# Tracing swaps in a minibinder against an Armillaria Myb/SANT-like protein

The starting design was a 69-residue, four-helix minibinder that rested helices 1, 3 and 4 against a Myb/SANT-like domain-containing protein from Armillaria. Every structure and binding outcome here was computed, not measured.

Target sequence: MYSLPFRLRCSLIRAPRGIWPRSTSHNPSLLKSTLIIQGPGISSRAGSPNWQTELMTKYPSLFTDSEMQRWGLECGRGWEGLIRQICDELKGKNVAFTQIKEKFGKLRIYVGKADHETRRYLEEMEEKSGKVCEKCGRTGDLAVSNGWLFATCEECAKEGGREFRWLEDVQKEQSLKETNEHRA

Starting binder: MSEEELREARERLREQVESGSPGAVARFVRLAREDLDGAGRVIYFAENRDPALARRFREAFHRVLRARQ

Computed backbone of the complex, before any changes:
């Protein structure tokens, strides 16, 4: 068990639910669905499936929880691939999601009953999500901006136009500063 | 606001997004000032149903965040 005090003197910034990055406003892959074949204009809403609806339809046994159905996936599309990999692994194992969301820059996946191996697998995938850009799905890392953690690639972070720092750099600087201050 | 009031506010916004009822942005701003996590849930919910509204929510959310600096 780690001692938290020496790494948290600059108090870990509150890690909000990921309002950042905002990947769905830039989800070009949805433009290739058969329902988005009409010309310019957004007034047509005739049956354009979103990535979440397609995913829940493909894995119906995993998405039987009413709260999960009402809120959908509470994360950016960049994690679609990870979520599909998780769904492929879990289908047929009598498991159902109760919530899937972003928290502290990573996927957080809640299930009903599940055995220990399933919970370990989900924990590993949640950790892996911190290396996947939540907006676009390319390789990324955890970053901090205005006290908020988010998983991003460099391109998506720059596109947002906001100052950010890689979490690893912040942690390295804090460790070196504490070491130098500890020399009495 | 109490936790129950915040829960009700989040659910009401989810319903407004789903139905397309007006007045959602003002209600979103009030939620975001007290419940950033709940506001995030509403934004993700809106992004696949009403992208224009989600964009307005995100803009308002950024203004709330900047005001807290």
């Amino acid at each position: 068990m780690y001692s938290l005090p020496f790494r948290l003197r600059c108090s870990l910034i509150r890690a909000p639910r990921g309002i950042w990055p905002r990947s769905t406003s830039h989800n070009p892959s949805l433009l290739k669905s058969t329902l988005i074949i009409q010309g310019p204009g957004i007034s047509s809403r005739a049956g354009s499936p979103n990535w979440q609806t397609e995913l829940m339809t493909k894995y119906p046994s995993l998405f039987t929880d009413s709260e999960m159905q009402r809120w959908g996936l509470e994360c950016g599309r960049g994690w679609e691939g990870l979520i599909r990999q998780i769904c492929d692994e879990l289908k047929g194992k009598n498991v159902a999601f109760t919530q899937i969301k972003e928290k502290f820059g990573k996927l957080r996946i809640y299930v009903g009953k599940a055995d220990h191996e399933t919970r370990r697998y989900l924990e590993e995938m949640e950790e892996k999500s911190g290396k996947v850009c939540e907006k676009c799905g390319r390789t990324g890392d955890l970053a901090v901006s205005n006290g908020w953690l988010f998983a991003t690639c460099e391109e998506c972070a720059k596109e947002g136009g906001r100052e950010f720092r890689w979490l690893e750099d912040v942690q390295k600087e804090q460790s070196l500063k504490e070491t130098n201050e500890h020399r009495a | 606001m109490s936790e129950e009031e915040l829960r009700e506010a989040r659910e009401r916004l989810r319903e407004q997004v789903e139905s397309g009822s007006p007045g959602a942005v003002a209600r979103f701003v009030r939620l975001a000032r007290e419940d950033l996590d709940g506001a995030g849930r509403v934004i993700y919910f809106a992004e696949n149903r009403d992208p224009a509204l989600a964009r307005r929510f995100r803009e308002a959310f950024h203004r709330v965040l900047r005001a807290r600096q």

Binder helix 3 supplied much of the interface. Its R41 formed a salt bridge with target E74 and joined F45 against target W71, while Y44 hydrogen-bonded to target E134. On the flanks, binder E11 paired with target R70, and binder L36 and L65 leaned on target W148.

Each step modified the template, meaning the best design so far. Residues belong to the binder unless marked as the target's.

## Step 1: Y44→I, R49→E, R66→Y

These swaps ranked far lower than the template. Y44 had lain against target E74, C75 and E134, and isoleucine lacks both its ring and its hydrogen-bonding hydroxyl. That loss may have outweighed any relief from removing R66's positive charge near target R162. R49 had made no stable contact.

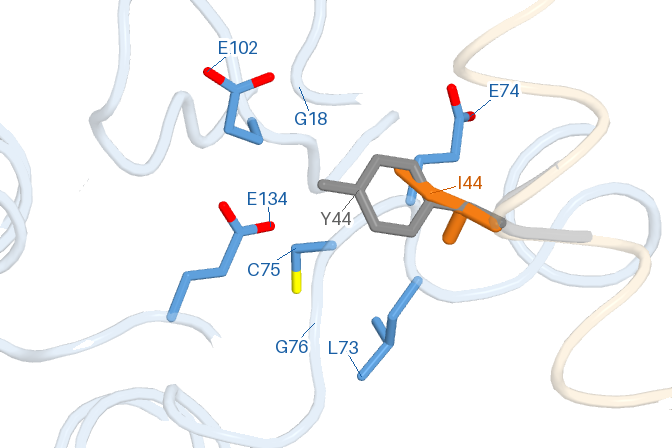
Y44→I with target E74, C75 and E134, showing the old side chain in gray, the new in orange and target residues in blue. Dashes in these pictures mark polar contacts in a single prediction; some don't hold up in repeat predictions, and the text doesn't count them.

## Step 2: R10→K, R41→Q

This pair was expected to reduce affinity sharply. R10, on helix 1, had only grazed target W71, whereas R41 had paired with target E74. Neutral glutamine cannot keep that salt bridge, but the variant could not be placed reliably, leaving the cause uncertain.

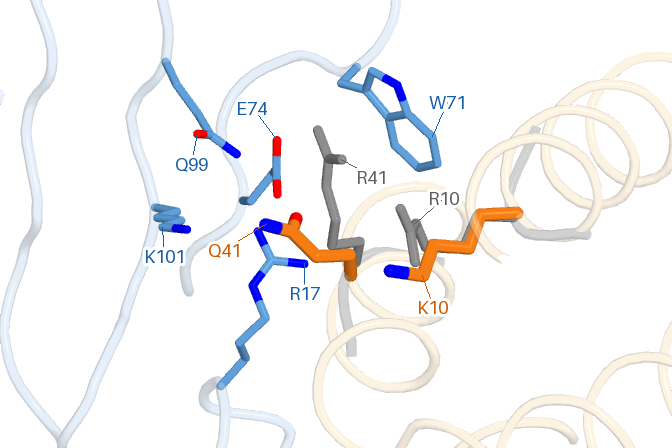
R41→Q and R10→K with target W71 and E74.

## Step 3: R10→M, R58→I, L65→V

The variant ranked far lower and had no dependable pose. Valine is shorter than leucine and less comfortable in a helix, so it may have weakened the contact between helix 4 and target W148. R10 and R58 had offered little direct contact, though their swaps could also have mattered.

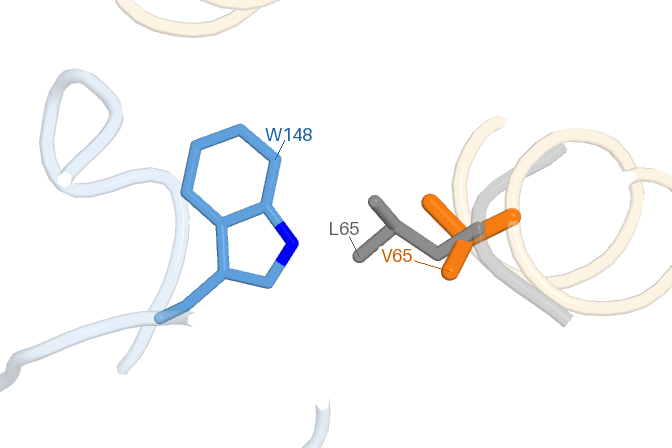
L65→V with target W148.

## Step 4: R41→K, E47→Y, R66→K

Predicted affinity fell steeply. Both lysines preserved positive charge, but lysine lacks the flat guanidinium group that may have helped R41 fit against target W71 and E74. E47 had no regular partner on the target, and no swap could be blamed individually.

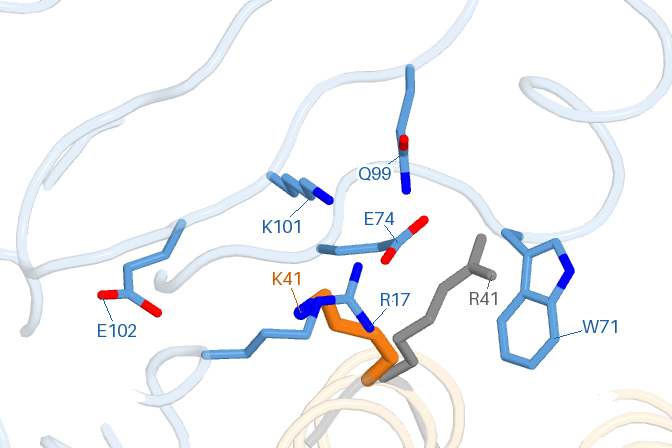
R41→K with target W71 and E74.

## Step 5: R10→E, R27→A, R41→Q

This combination landed far below the template. It removed three arginines, including the partner of target E74, and reversed the charge beside target W71. R27, on helix 2, had not engaged the target. No trustworthy pose emerged to reveal replacement contacts.

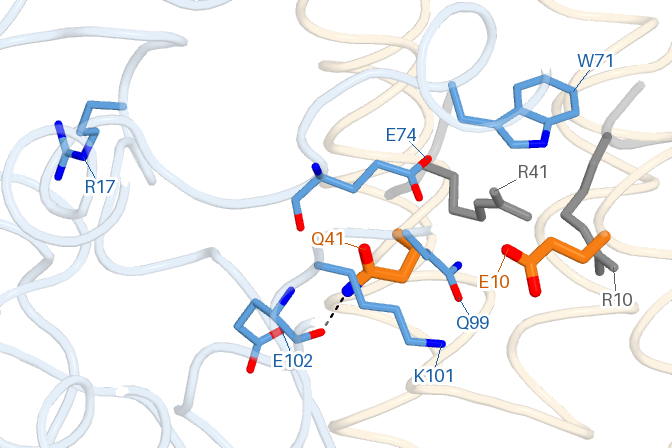
R41→Q and R10→E with target W71 and E74.

## Step 6: E11→K, R41→Y

A large reduction in affinity was predicted. Both starting salt bridges, to target R70 and E74, lost their binder partners. Lysine at position 11 would also face the positive target R70, plausibly turning attraction into repulsion.

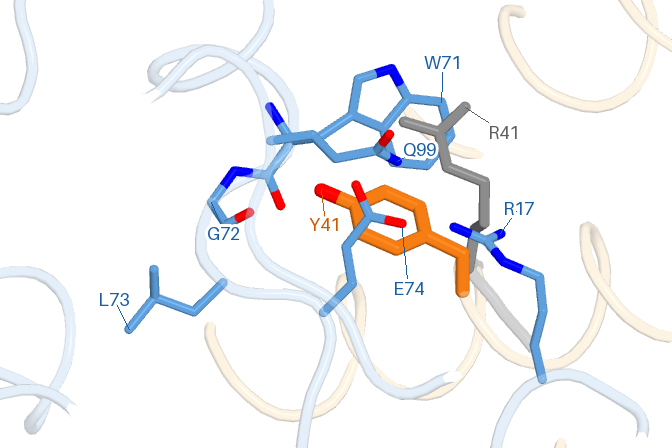
R41→Y with target W71, L73 and E74.

## Step 7: F45→E, H62→R

The ranking dropped a long way. F45 had packed against target W71, and H62 had hydrogen-bonded to target R162. Either swap could have hurt, since glutamate is costly to bury against an aromatic ring and arginine would bring like charges together.

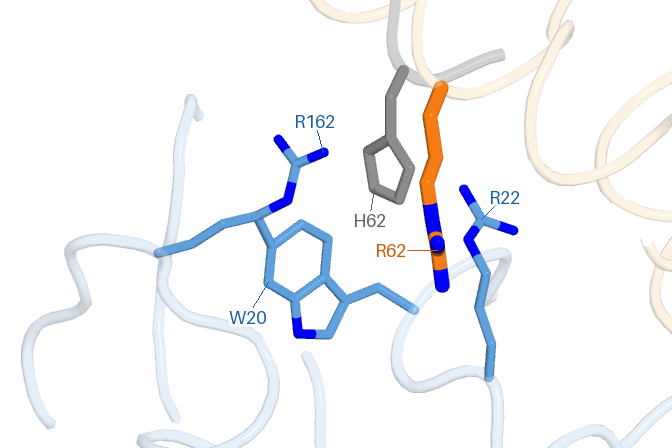
H62→R with target W20, R22 and R162.

## Step 8: G23→D, R41→Q, R68→L

These swaps ranked much lower, leaving the starting design as the template. Glutamine again gave up the salt bridge to target E74. Neither G23 nor R68 had held the target, although replacing a flexible loop glycine might have strained the binder itself.

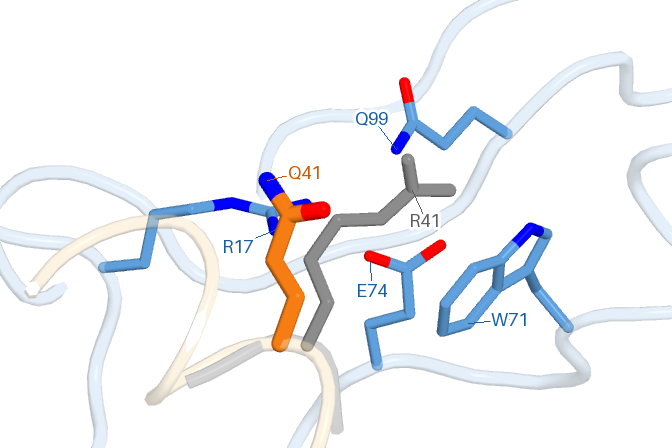
R41→Q with target W71, E74 and Q99.

## Step 9: R10→K, R27→S, R41→Q

These swaps were expected to enhance affinity, and all three entered the template. In a shifted pose, K10 packed against target W71, as did the unchanged V42. Q41 stayed against target W71 and E74, replacing the salt bridge with a hydrogen bond.

Only R27→S separated this variant from step 2, so it made the difference in that background. Yet neither R27 nor S27 had a stable target contact, and the contacts did not explain the rescue. An indirect effect on helix packing or overall charge was possible.

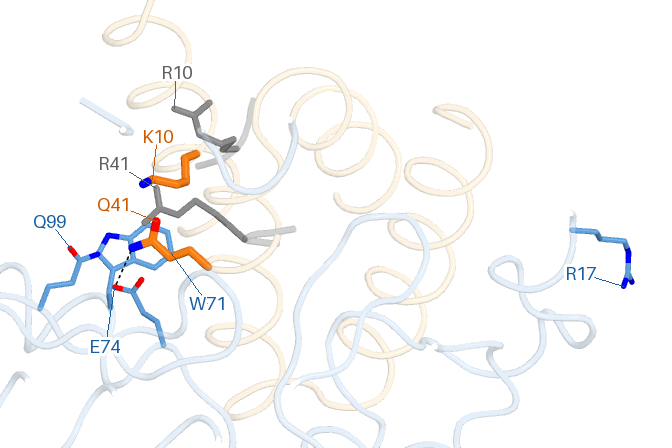
R41→Q and R10→K with target R17, W71 and E74.

## Step 10: D37→E, Q41→M

The pair ranked far lower than the new template. The binder adopted a different pose, with E37 pairing with target K101 where D37 had paired with target K103. M41 touched target E74 and K101, losing glutamine's hydrogen bond and its contact with target W71. The new contacts apparently compensated poorly.

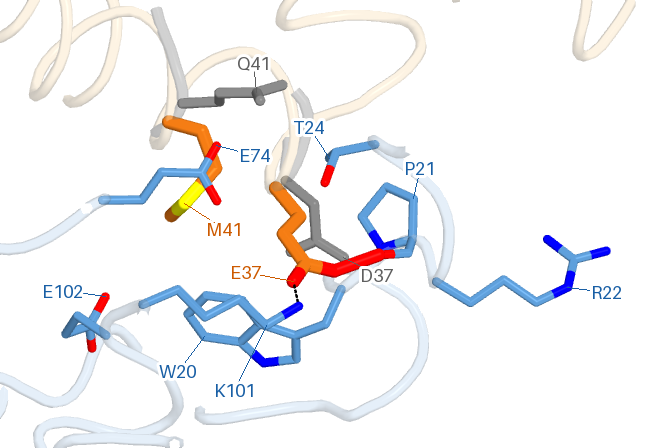
Q41→M and D37→E with target E74 and K101.

## Step 11: I43→M, L65→E

Modelled affinity was greatly reduced. Glutamate put a charge where leucine had covered target W148, which, as in step 3, suggested a preference for leucine's hydrophobic shape. I43 had no persistent target contact, but its swap might have disturbed the binder's own packing.

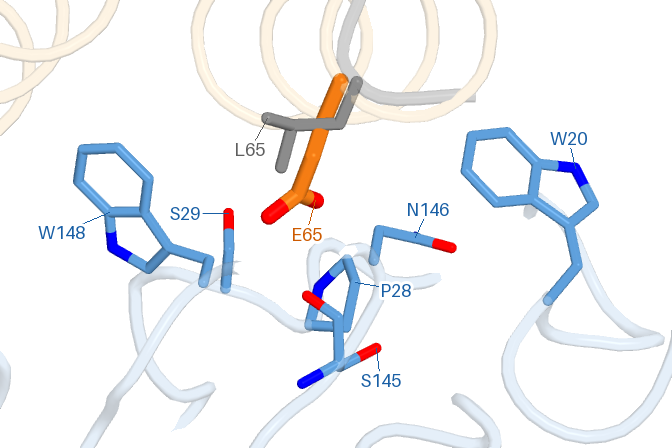
L65→E with target S145, N146 and W148.

## Step 12: Q41→D, Y44→F

This variant fell far down the ranking. In its altered pose, D41 formed salt bridges with target R17 and K101 but sat near the like-charged target E74. F44 still lay against target E74 and C75, without the hydroxyl that had bonded to target E134. Repulsion and lost hydrogen bonds probably outweighed the gains.

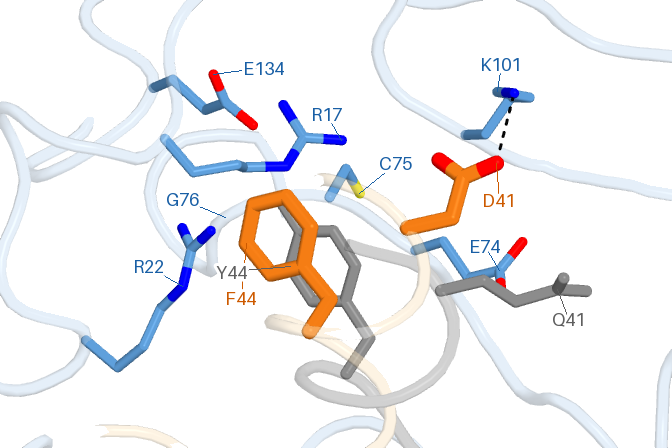
Y44→F and Q41→D with target R17, E74, K101 and E134.

## Step 13: R14→E, L36→Y, N48→T

Together these were expected to reduce affinity substantially. E14 might have attracted target R70, but it replaced an arginine that rested on target W71. Bulkier tyrosine may have crowded target W148, and branched threonine may have fitted poorly beside target N50. No reliable pose distinguished these possibilities.

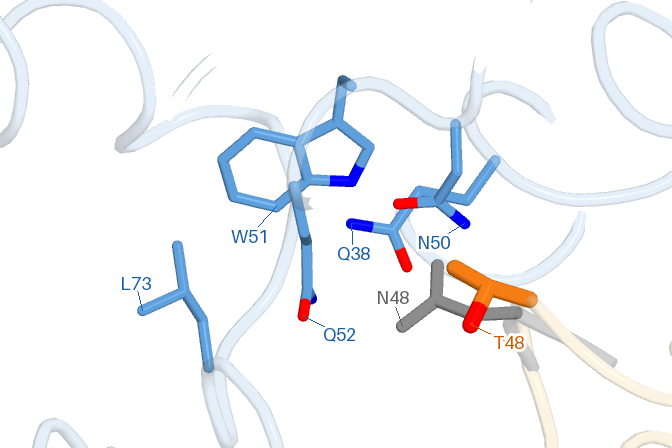
N48→T with target N50, W51 and Q52.

## Step 14: Q41→D, F45→E, E47→D

The design ranked far below the template. Two residues that had packed against target W71 became acidic, probably a poor match for an aromatic patch bordered by target E74. The swap at position 47 shortened a side chain with no steady interface role.

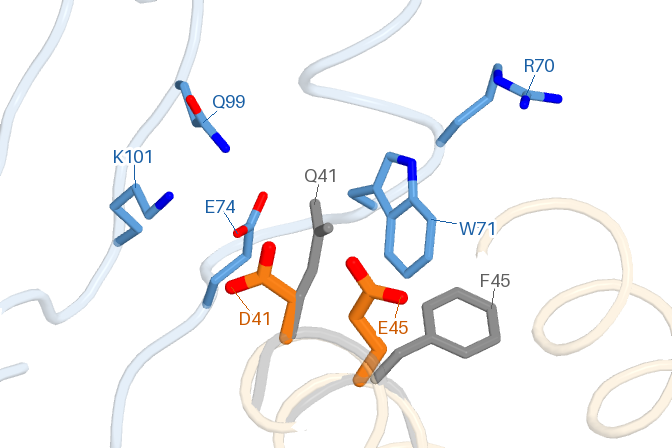
Q41→D and F45→E with target W71 and E74.

## Step 15: A54→G, A60→E

The pair ranked higher and was carried into the template. Neither helix 4 position made a lasting target contact before or after. The pose shifted, and N48 stopped packing against target N50, though it was hydrogen-bonded to that residue in the new arrangement. Glycine's flexibility or glutamate's charge may have helped helix 4 settle, but the contacts gave no direct explanation.

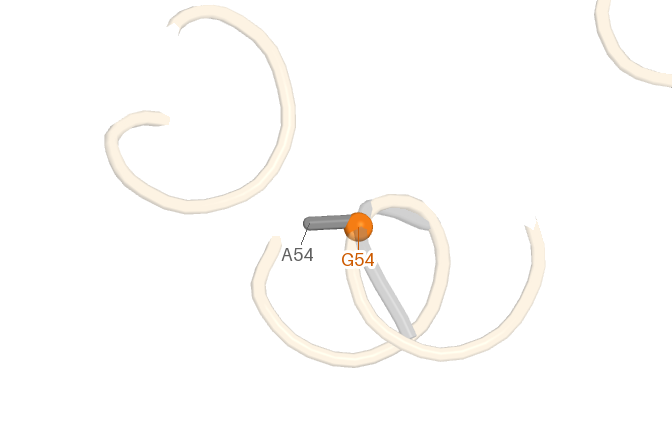
A54→G, with no target residue near enough to draw.

## Step 16: D37→M, N48→Y

These swaps were predicted to reduce affinity markedly. Methionine could not maintain D37's salt bridge with target K103. Tyrosine was probably too large to reproduce N48's hydrogen bonds to target N50 and its fit against target Q52.

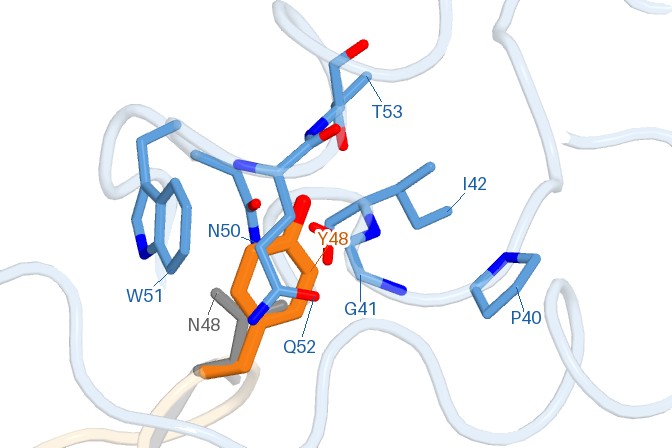
N48→Y with target N50, W51 and Q52.

## Step 17: Q41→W, D50→T, L65→M

The result ranked much lower, with no convincing pose. Tryptophan may have overfilled glutamine's space beside target W71 and E74, while methionine changed the shape presented to target N146 and W148. D50, in a loop, had no consistent target contact.

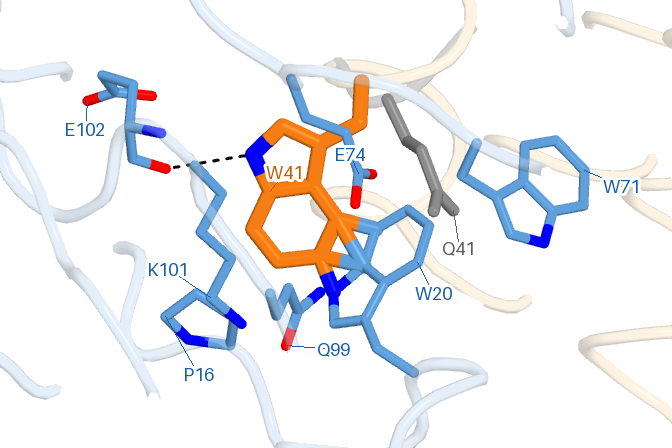
Q41→W with target W71, E74 and Q99.

## The final design

The best design came from step 15 and ranked far higher than the start. It carried R10→K, R27→S, R41→Q, A54→G and A60→E, and its interface was predicted with confidence.

Final binder: MSEEELREAKERLREQVESGSPGAVASFVRLAREDLDGAGQVIYFAENRDPALGRRFREEFHRVLRARQ

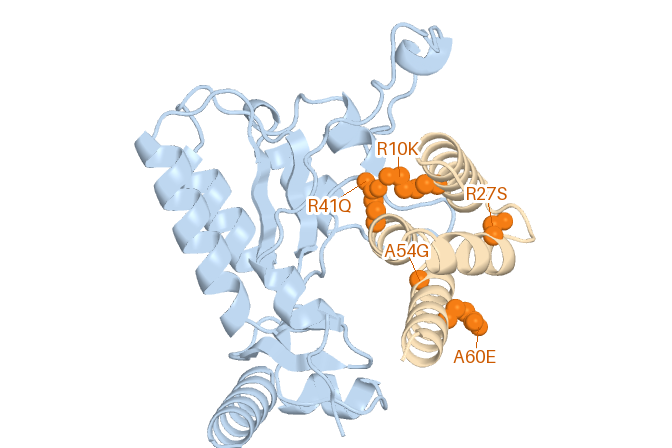
The final complex, with the target pale blue, the binder pale orange and side chains changed from the start as orange spheres.

## What this target wants from a binder

The predictions favored enclosing two target tryptophans: W71 with binder K10, R14, Q41, V42 and F45, and W148 with the hydrophobic binder residues L36, F61 and L65. Polar partners surrounded that packing. Acidic E11 and D37 paired with target R70 and K103, while Q41, Y44, N48 and H62 hydrogen-bonded to target E74, E134, N50 and N146, respectively.

They disfavored variants with acids at positions 41, 45 or 65, large aromatics at 41 or 48, or no hydroxyl at 44, although each such swap came with others. Context mattered too. Q41 was favored only alongside K10 and S27, and both gains involved positions with no stable target contact, so the predictions supported exploring the binder's framework as well as its binding face.